The target is the carrier domain of an adenylate-forming reductase from Aspergillus terreus.

Target sequence: DSLEEDLKDLIQREIGWKISPSEWLQDSDLFELGMNSLQAIRLHRLLLSSLPVDSRERVGADFVYRSPSVSKLGASLRHLA

Starting nanobody, numbered sequentially along its chain: QVQLVESGGGLVQPGGSLRLSCAASGFNLLAWEMNWVRQPPGKGLEWVSGISGLLSGTTYADSVEGRFTIIRDNDKKMVYLQMTSLKTEDTAVYYCAREISSYDNPNSGTLAVEGQGTQVTVSS

The two are predicted to dock like this:
Amino acid sequence: DSLEEDLKDLIQREIGWKISPSEWLQDSDLFELGMNSLQAIRLHRLLLSSLPVDSRERVGADFVYRSPSVSKLGASLRHLA
Amino acid sequence: QVQLVESGGGLVQPGGSLRLSCAASGFNLLAWEMNWVRQPPGKGLEWVSGISGLLSGTTYADSVEGRFTIIRDNDKKMVYLQMTSLKTEDTAVYYCAREISSYDNPNSGTLAVEGQGTQVTVSS
């Protein structure tokens, strides 16, 4: 799934967070993997800058907390499209 | 550091085609809306097309819609502008640009031109 691969790339490259292939395969909750609130804020801002302008209003500050894994983030983002 | 290098411009007759390339380095292409802007002779910058990092949402200025296609290749770190049915009014220096935006940035939607551009001349 290209959206999920793009999300993994954003998290690893922009948050600076190295996640093993086995952790990715488990689709683990990002907060259980150690994401802190500053990283969640940064991920939210990255989503805002990387999404179509029309979608940004629908991605509120709690979006990452409500969709805390890559597959859940992907599903939530596809619902906006 | 951030670099955007445009290429692929040239001299072409009306009705012709060109494909412009933008090689990106120093940043994650997925994190930004990428845009083409152009500067016609003696005029200011004019937005041409944009593509979002996620969901690949494309937008076009009315003057180019149906003739130009913006494409992003994240693996190669490239953005392209496929231009067809070129007109003399498309003559300009073309730049790729990132949107300078964040949720709380008062300059959201401001485009940063960082490259030297590539000249497109459409002439008989």

Nothing here is measured; all structures and binding effects are computational predictions.

Problem: Do the binder substitutions A31L and G53Y disrupt association with the target?

Solution: Yes, predicted association suffers. Neither the start nor this variant can be placed reliably on the target, so contacts cannot tell us why. The start remains the template, the best design so far, on which the next variant is built.

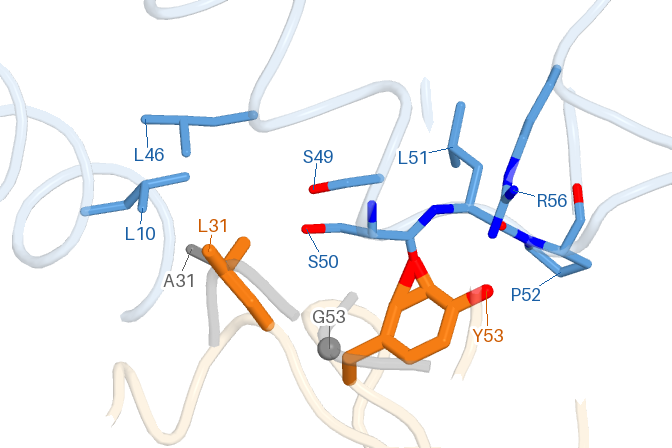
A31L and G53Y near target L10, S49 and S50, with old side chains gray, new ones orange and target residues blue. Each close-up shows one of several predicted models, with close polar atoms joined by dashes; the description keeps to bonds found in a majority of the models.

Problem: Is the variant with L54Y and G57M worth pursuing for binding?

Solution: No, it is predicted to bind worse. With these two larger side chains, the binder still has no trustworthy pose to interpret. We keep the template.

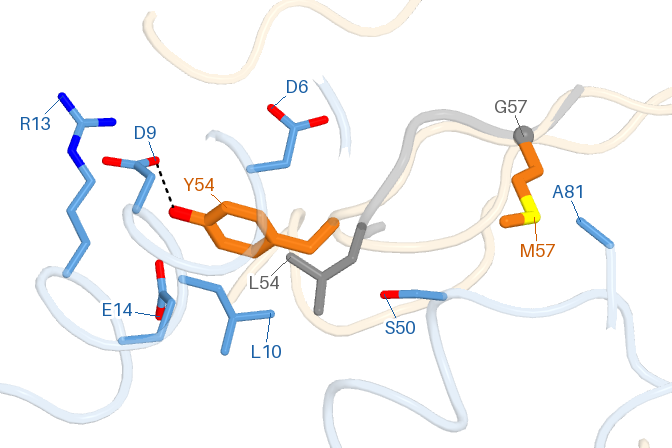
L54Y and G57M near target D6, L10 and S50, with the old binder overlaid on the new pose.

Problem: Good or bad for binding: A31Y with D104Y?

Solution: Bad, by prediction. The binder's placement stays uncertain, leaving the loss unexplained, and neither tyrosine is kept.

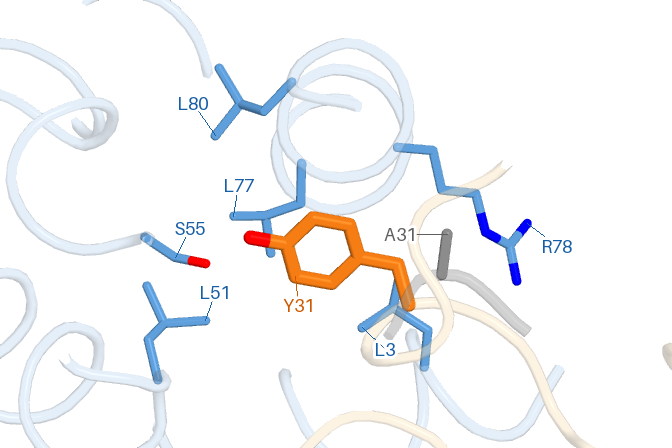
A31Y near target L3, L51 and L77, with the old binder overlaid on the new pose.

Problem: Can E33V be regarded as beneficial for engaging the target?

Solution: Yes, the predicted benefit is large. The binder now takes a well-defined pose, with V33 in a backbone-to-backbone hydrogen bond with target S49. The side chain's role is probably indirect: valine is compact, favors an extended backbone and avoids the cost of burying a charge. This variant becomes the template.

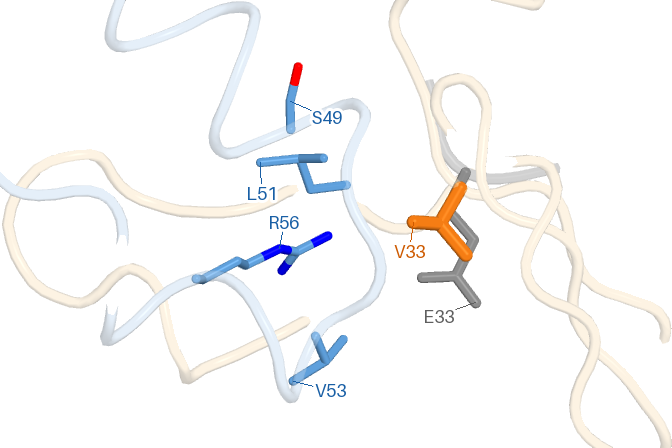
E33V beside target S49, L51, V53 and R56.

Problem: Do L54I and N107R leave binding intact?

Solution: No, they severely impair modelled binding. Binder L54 nestles among target L7, L10, S50 and L51. Isoleucine keeps the backbone bond to target S50 and reaches L77, but loses L7 and L51, while binder L55 leaves target P52. A new salt bridge from binder R107 to target E57 and extra contacts from binder Y103 do not compensate. Isoleucine's branching may fit poorly, though the two substitutions are not tested apart. The template stands.

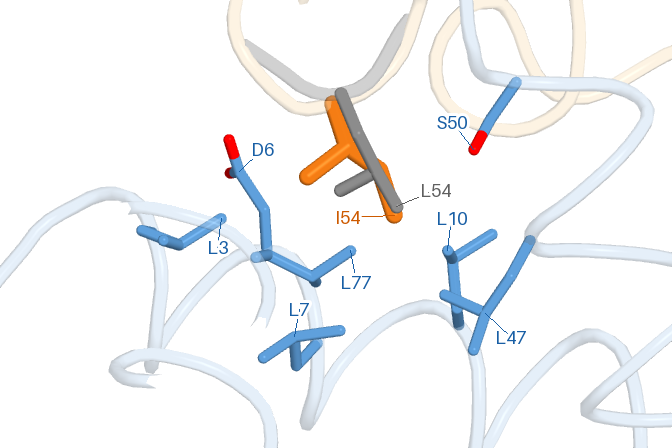
L54I among target L7, L10, S50 and L77.

Problem: Does the variant with S52A and Y103G retain less affinity than the template?

Solution: Yes, it is expected to retain less. Binder residue 52 keeps target P52 but loses L51, and binder L55 slips off target P52. Binder Y103 rests against target R45, whereas glycine, lacking a side chain, only grazes target L48. Either substitution could be responsible, and both are dropped.

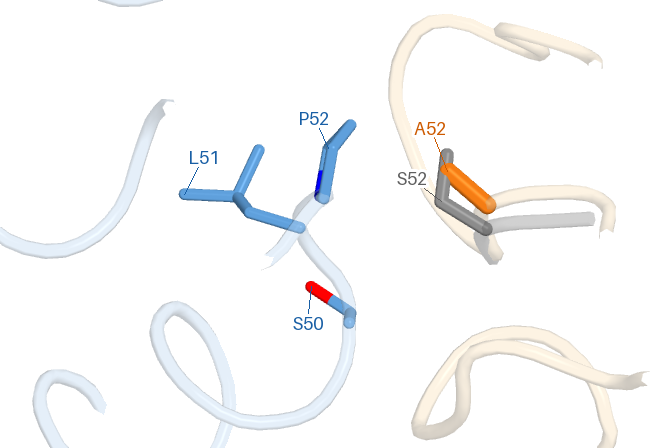
S52A beside target S50, L51 and P52.

Problem: Do W32Y and G57T disrupt the binder's association with the target?

Solution: No, predicted association is promoted. Either ring at binder position 32 merely brushes target S49 and S50. Threonine at binder position 57, however, turns a glancing contact with target P52 into real packing, and binder L54 adds target D6. The contacts hint at threonine without isolating it. Both substitutions enter the template.

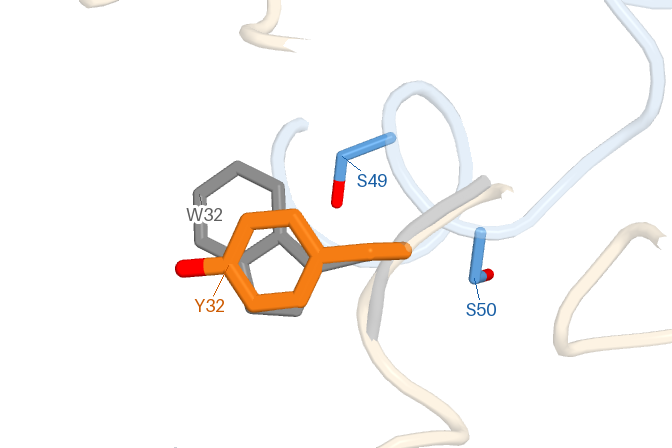
W32Y beside target S49 and S50.

Problem: Is the L54A variant worth pursuing for binding?

Solution: No, it is predicted to bind far worse. Binder L54 lies against target L3, D6, L7, L10, S50 and L51, a largely hydrophobic pocket. With alanine, no reliable pose remains, presumably because a methyl group cannot fill that space. Leucine stays.

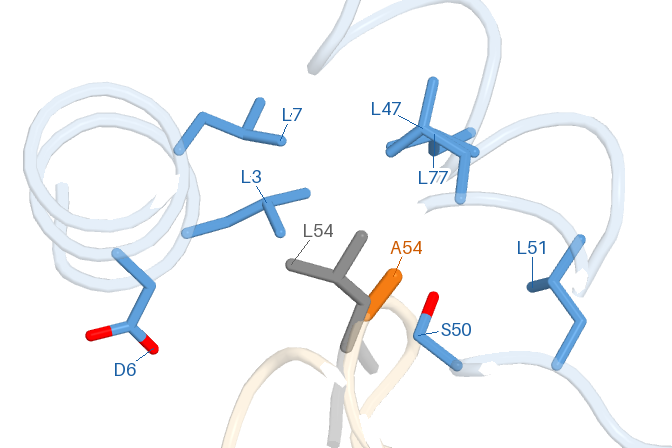
L54A among target L3, D6, L7 and L51.

Problem: Good or bad for binding: L30Y?

Solution: Very bad, as computed. Binder L30 lies along a target helix at D6, D9 and L10. Tyrosine loses target D9; binder L54 also loses target D6, and binder L55 loses target P52. The bulky ring may lever the neighboring loop out of place. The template is unchanged.

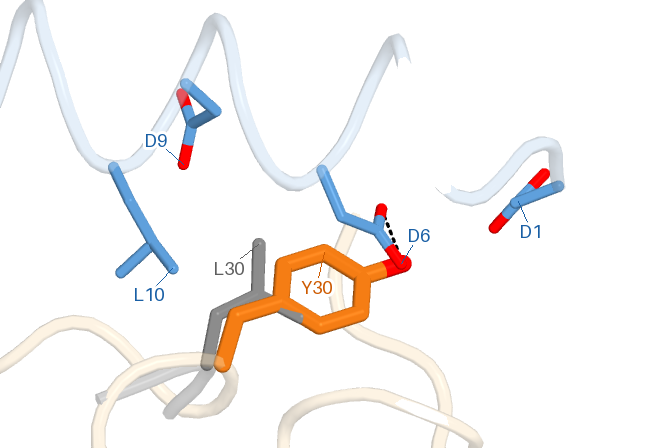
L30Y against target D6, D9 and L10.

Problem: Can L54S be regarded as beneficial for engaging the target?

Solution: No, it is predicted to be highly detrimental. Leucine's pocket contacts give way to an uncertain pose, as with alanine. Serine is probably too small and too polar for the target's cluster of leucines, and it is discarded.

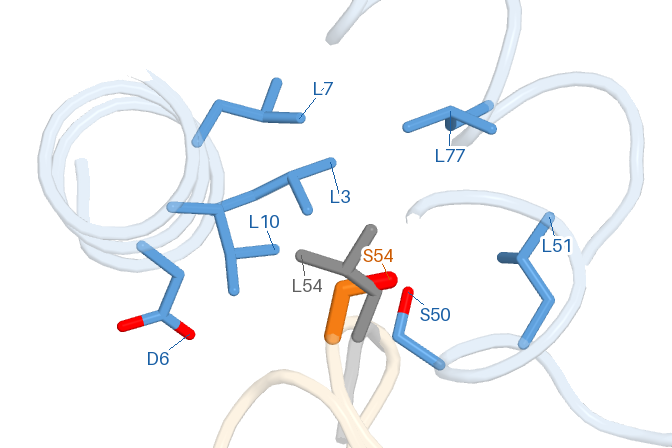
L54S overlaid on the template's pose, near target L3, L7, L10 and L51.

Problem: Does E99M leave binding intact?

Solution: Yes, predicted binding is essentially untouched. The salt bridge from binder E99 to target R56 disappears, but methionine meets target V53, and binder S101 now hydrogen-bonds to target R56. These exchanges seem to cancel, and the template keeps E99.

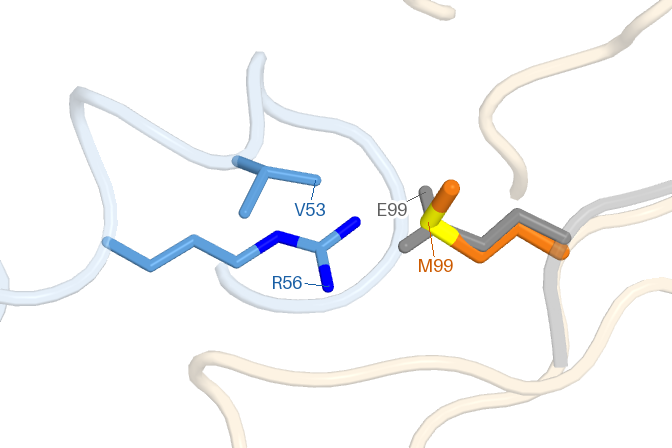
E99M beside target V53 and R56.

Problem: Does the variant with L54N and Y103E retain less affinity than the template?

Solution: Yes, far less by prediction. In the template, L54 fills its pocket and Y103 leans on target R45 and L48; the variant finds no dependable placement. A polar residue in the pocket is a likely cause, though losing the ring may contribute. Neither substitution is kept.

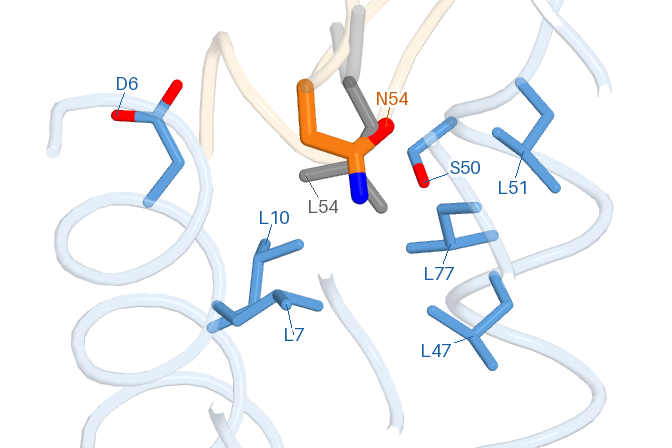
L54N overlaid on the template's pose, near target L7, L10 and L51.

Problem: Do Y32R and V33Y disrupt association with the target?

Solution: Yes, modelled association is strongly disrupted. Binder R32 gains a hydrogen bond to target S49, and binder Y33 reaches target V53. But position 33 loses its backbone bond to target S49, and binder L54 loses target D6. A large ring may hold the backbones apart, although arginine could share the blame. The template stands.

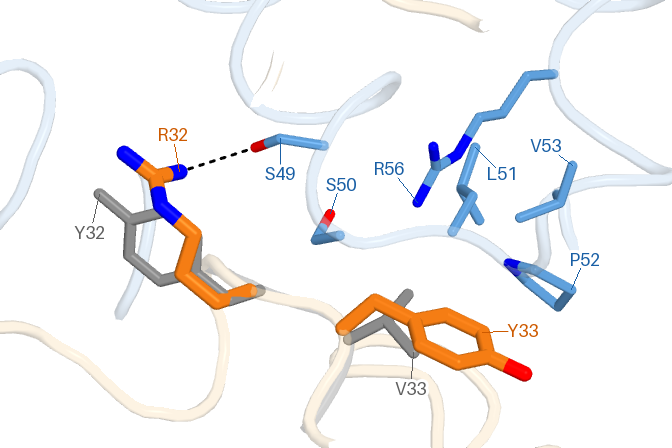
V33Y and Y32R near target S49, S50 and V53.

Problem: Is the variant with S52Y and L54N worth pursuing for binding?

Solution: No, it is expected to bind far worse. The template fits S52 against target L51 and P52, next to the L54 pocket, whereas the variant has no convincing pose. Tyrosine might crowd this spot, but losing leucine could suffice. We keep the template.

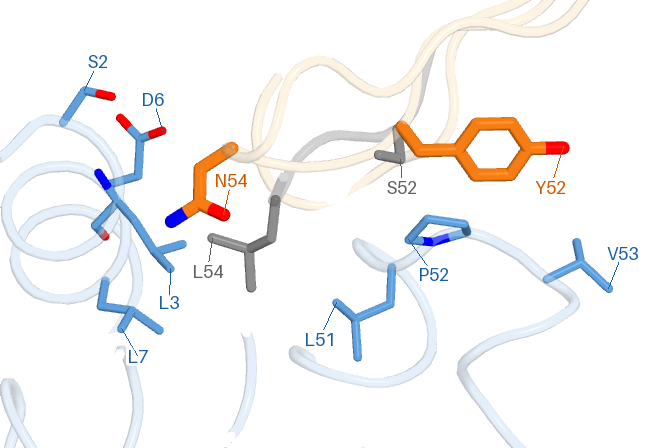
L54N and S52Y overlaid on the template's pose, near target L3, L7, L51 and P52.

Problem: Good or bad for binding: S101I with D104F?

Solution: Good, by prediction. Binder S101 scarcely reaches target S49, while isoleucine settles against target L48 and S49, and binder Y103 gains target I41. Neither residue at binder position 104 makes a lasting contact. Added hydrophobic packing at 101 is a plausible reason, though F104 could help by shaping the loop. Both join the template.

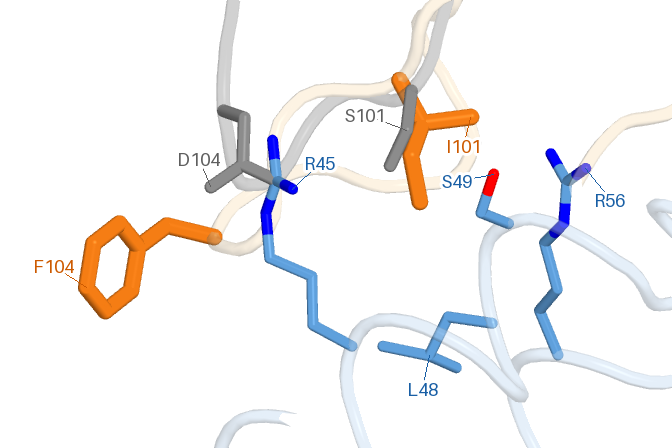
S101I and D104F with target R45, L48, S49 and R56.

Problem: Can S52A with Y103R be regarded as beneficial for engaging the target?

Solution: No, the pair is computed to be detrimental. Binder Y103 covers target I41, H44, R45 and L48 and hydrogen-bonds to H44. Arginine only skims target R45, perhaps repelled by its like charge. Binder A52 keeps serine's contacts and binder I101 gains target R45, but binder L55 loses target P52, as in the earlier S52A variant. The blame cannot be divided, and both substitutions are dropped.

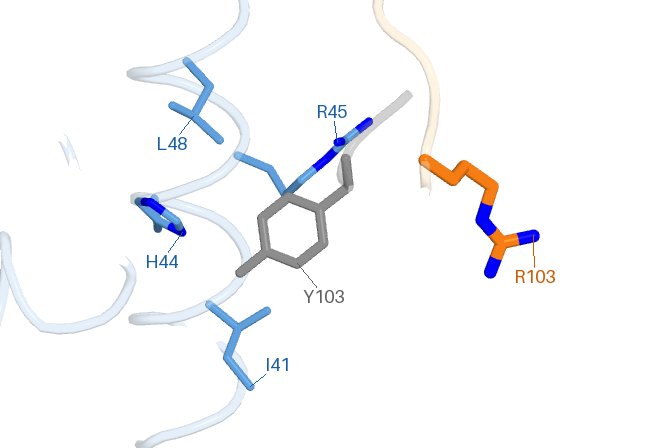
Y103R beside target I41, H44, R45 and L48.

The best design overall carries W32Y, E33V, G57T, S101I and D104F. Its interface is modelled with confidence, and it is predicted to bind far better than the start.

Final sequence: QVQLVESGGGLVQPGGSLRLSCAASGFNLLAYVMNWVRQPPGKGLEWVSGISGLLSTTTYADSVEGRFTIIRDNDKKMVYLQMTSLKTEDTAVYYCAREIISYFNPNSGTLAVEGQGTQVTVSS

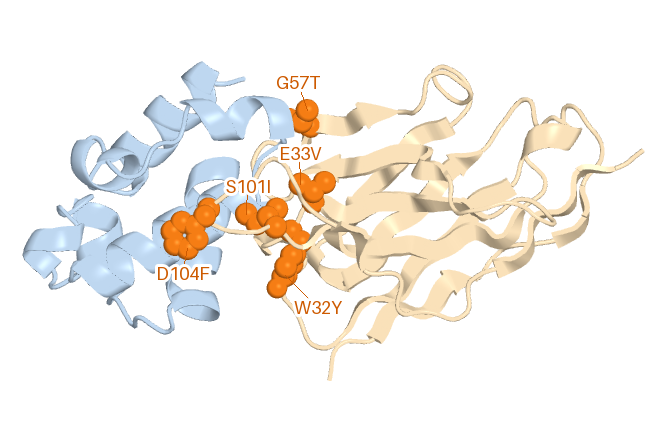
The final complex, with the target pale blue, the binder pale orange and side chains that differ from the start as orange spheres.

What does this target want from a binder? Above all, the predictions favor leucine at binder position 54, in the pocket lined by target L3, L7, L10 and L51, and a compact, uncharged valine at binder position 33. These accompany backbone hydrogen bonds from binder V33 to target S49, and from binder G53 and L54 to target S50.

Around that core, they favor binder L30 against target D6, D9 and L10. On the weaker evidence of paired substitutions, they also favor small binder residues, S52 and T57, beside target P52, and the binder's hydrophobic I101 and aromatic Y103 around target L48. The salt bridge from binder E99 appears replaceable.

The predictions argue against small or polar residues at binder position 54, glutamate at 33 and tyrosine at 30. Less certainly, they discourage isoleucine or tyrosine at 54, a bulky ring at 33 and removal of the ring at 103.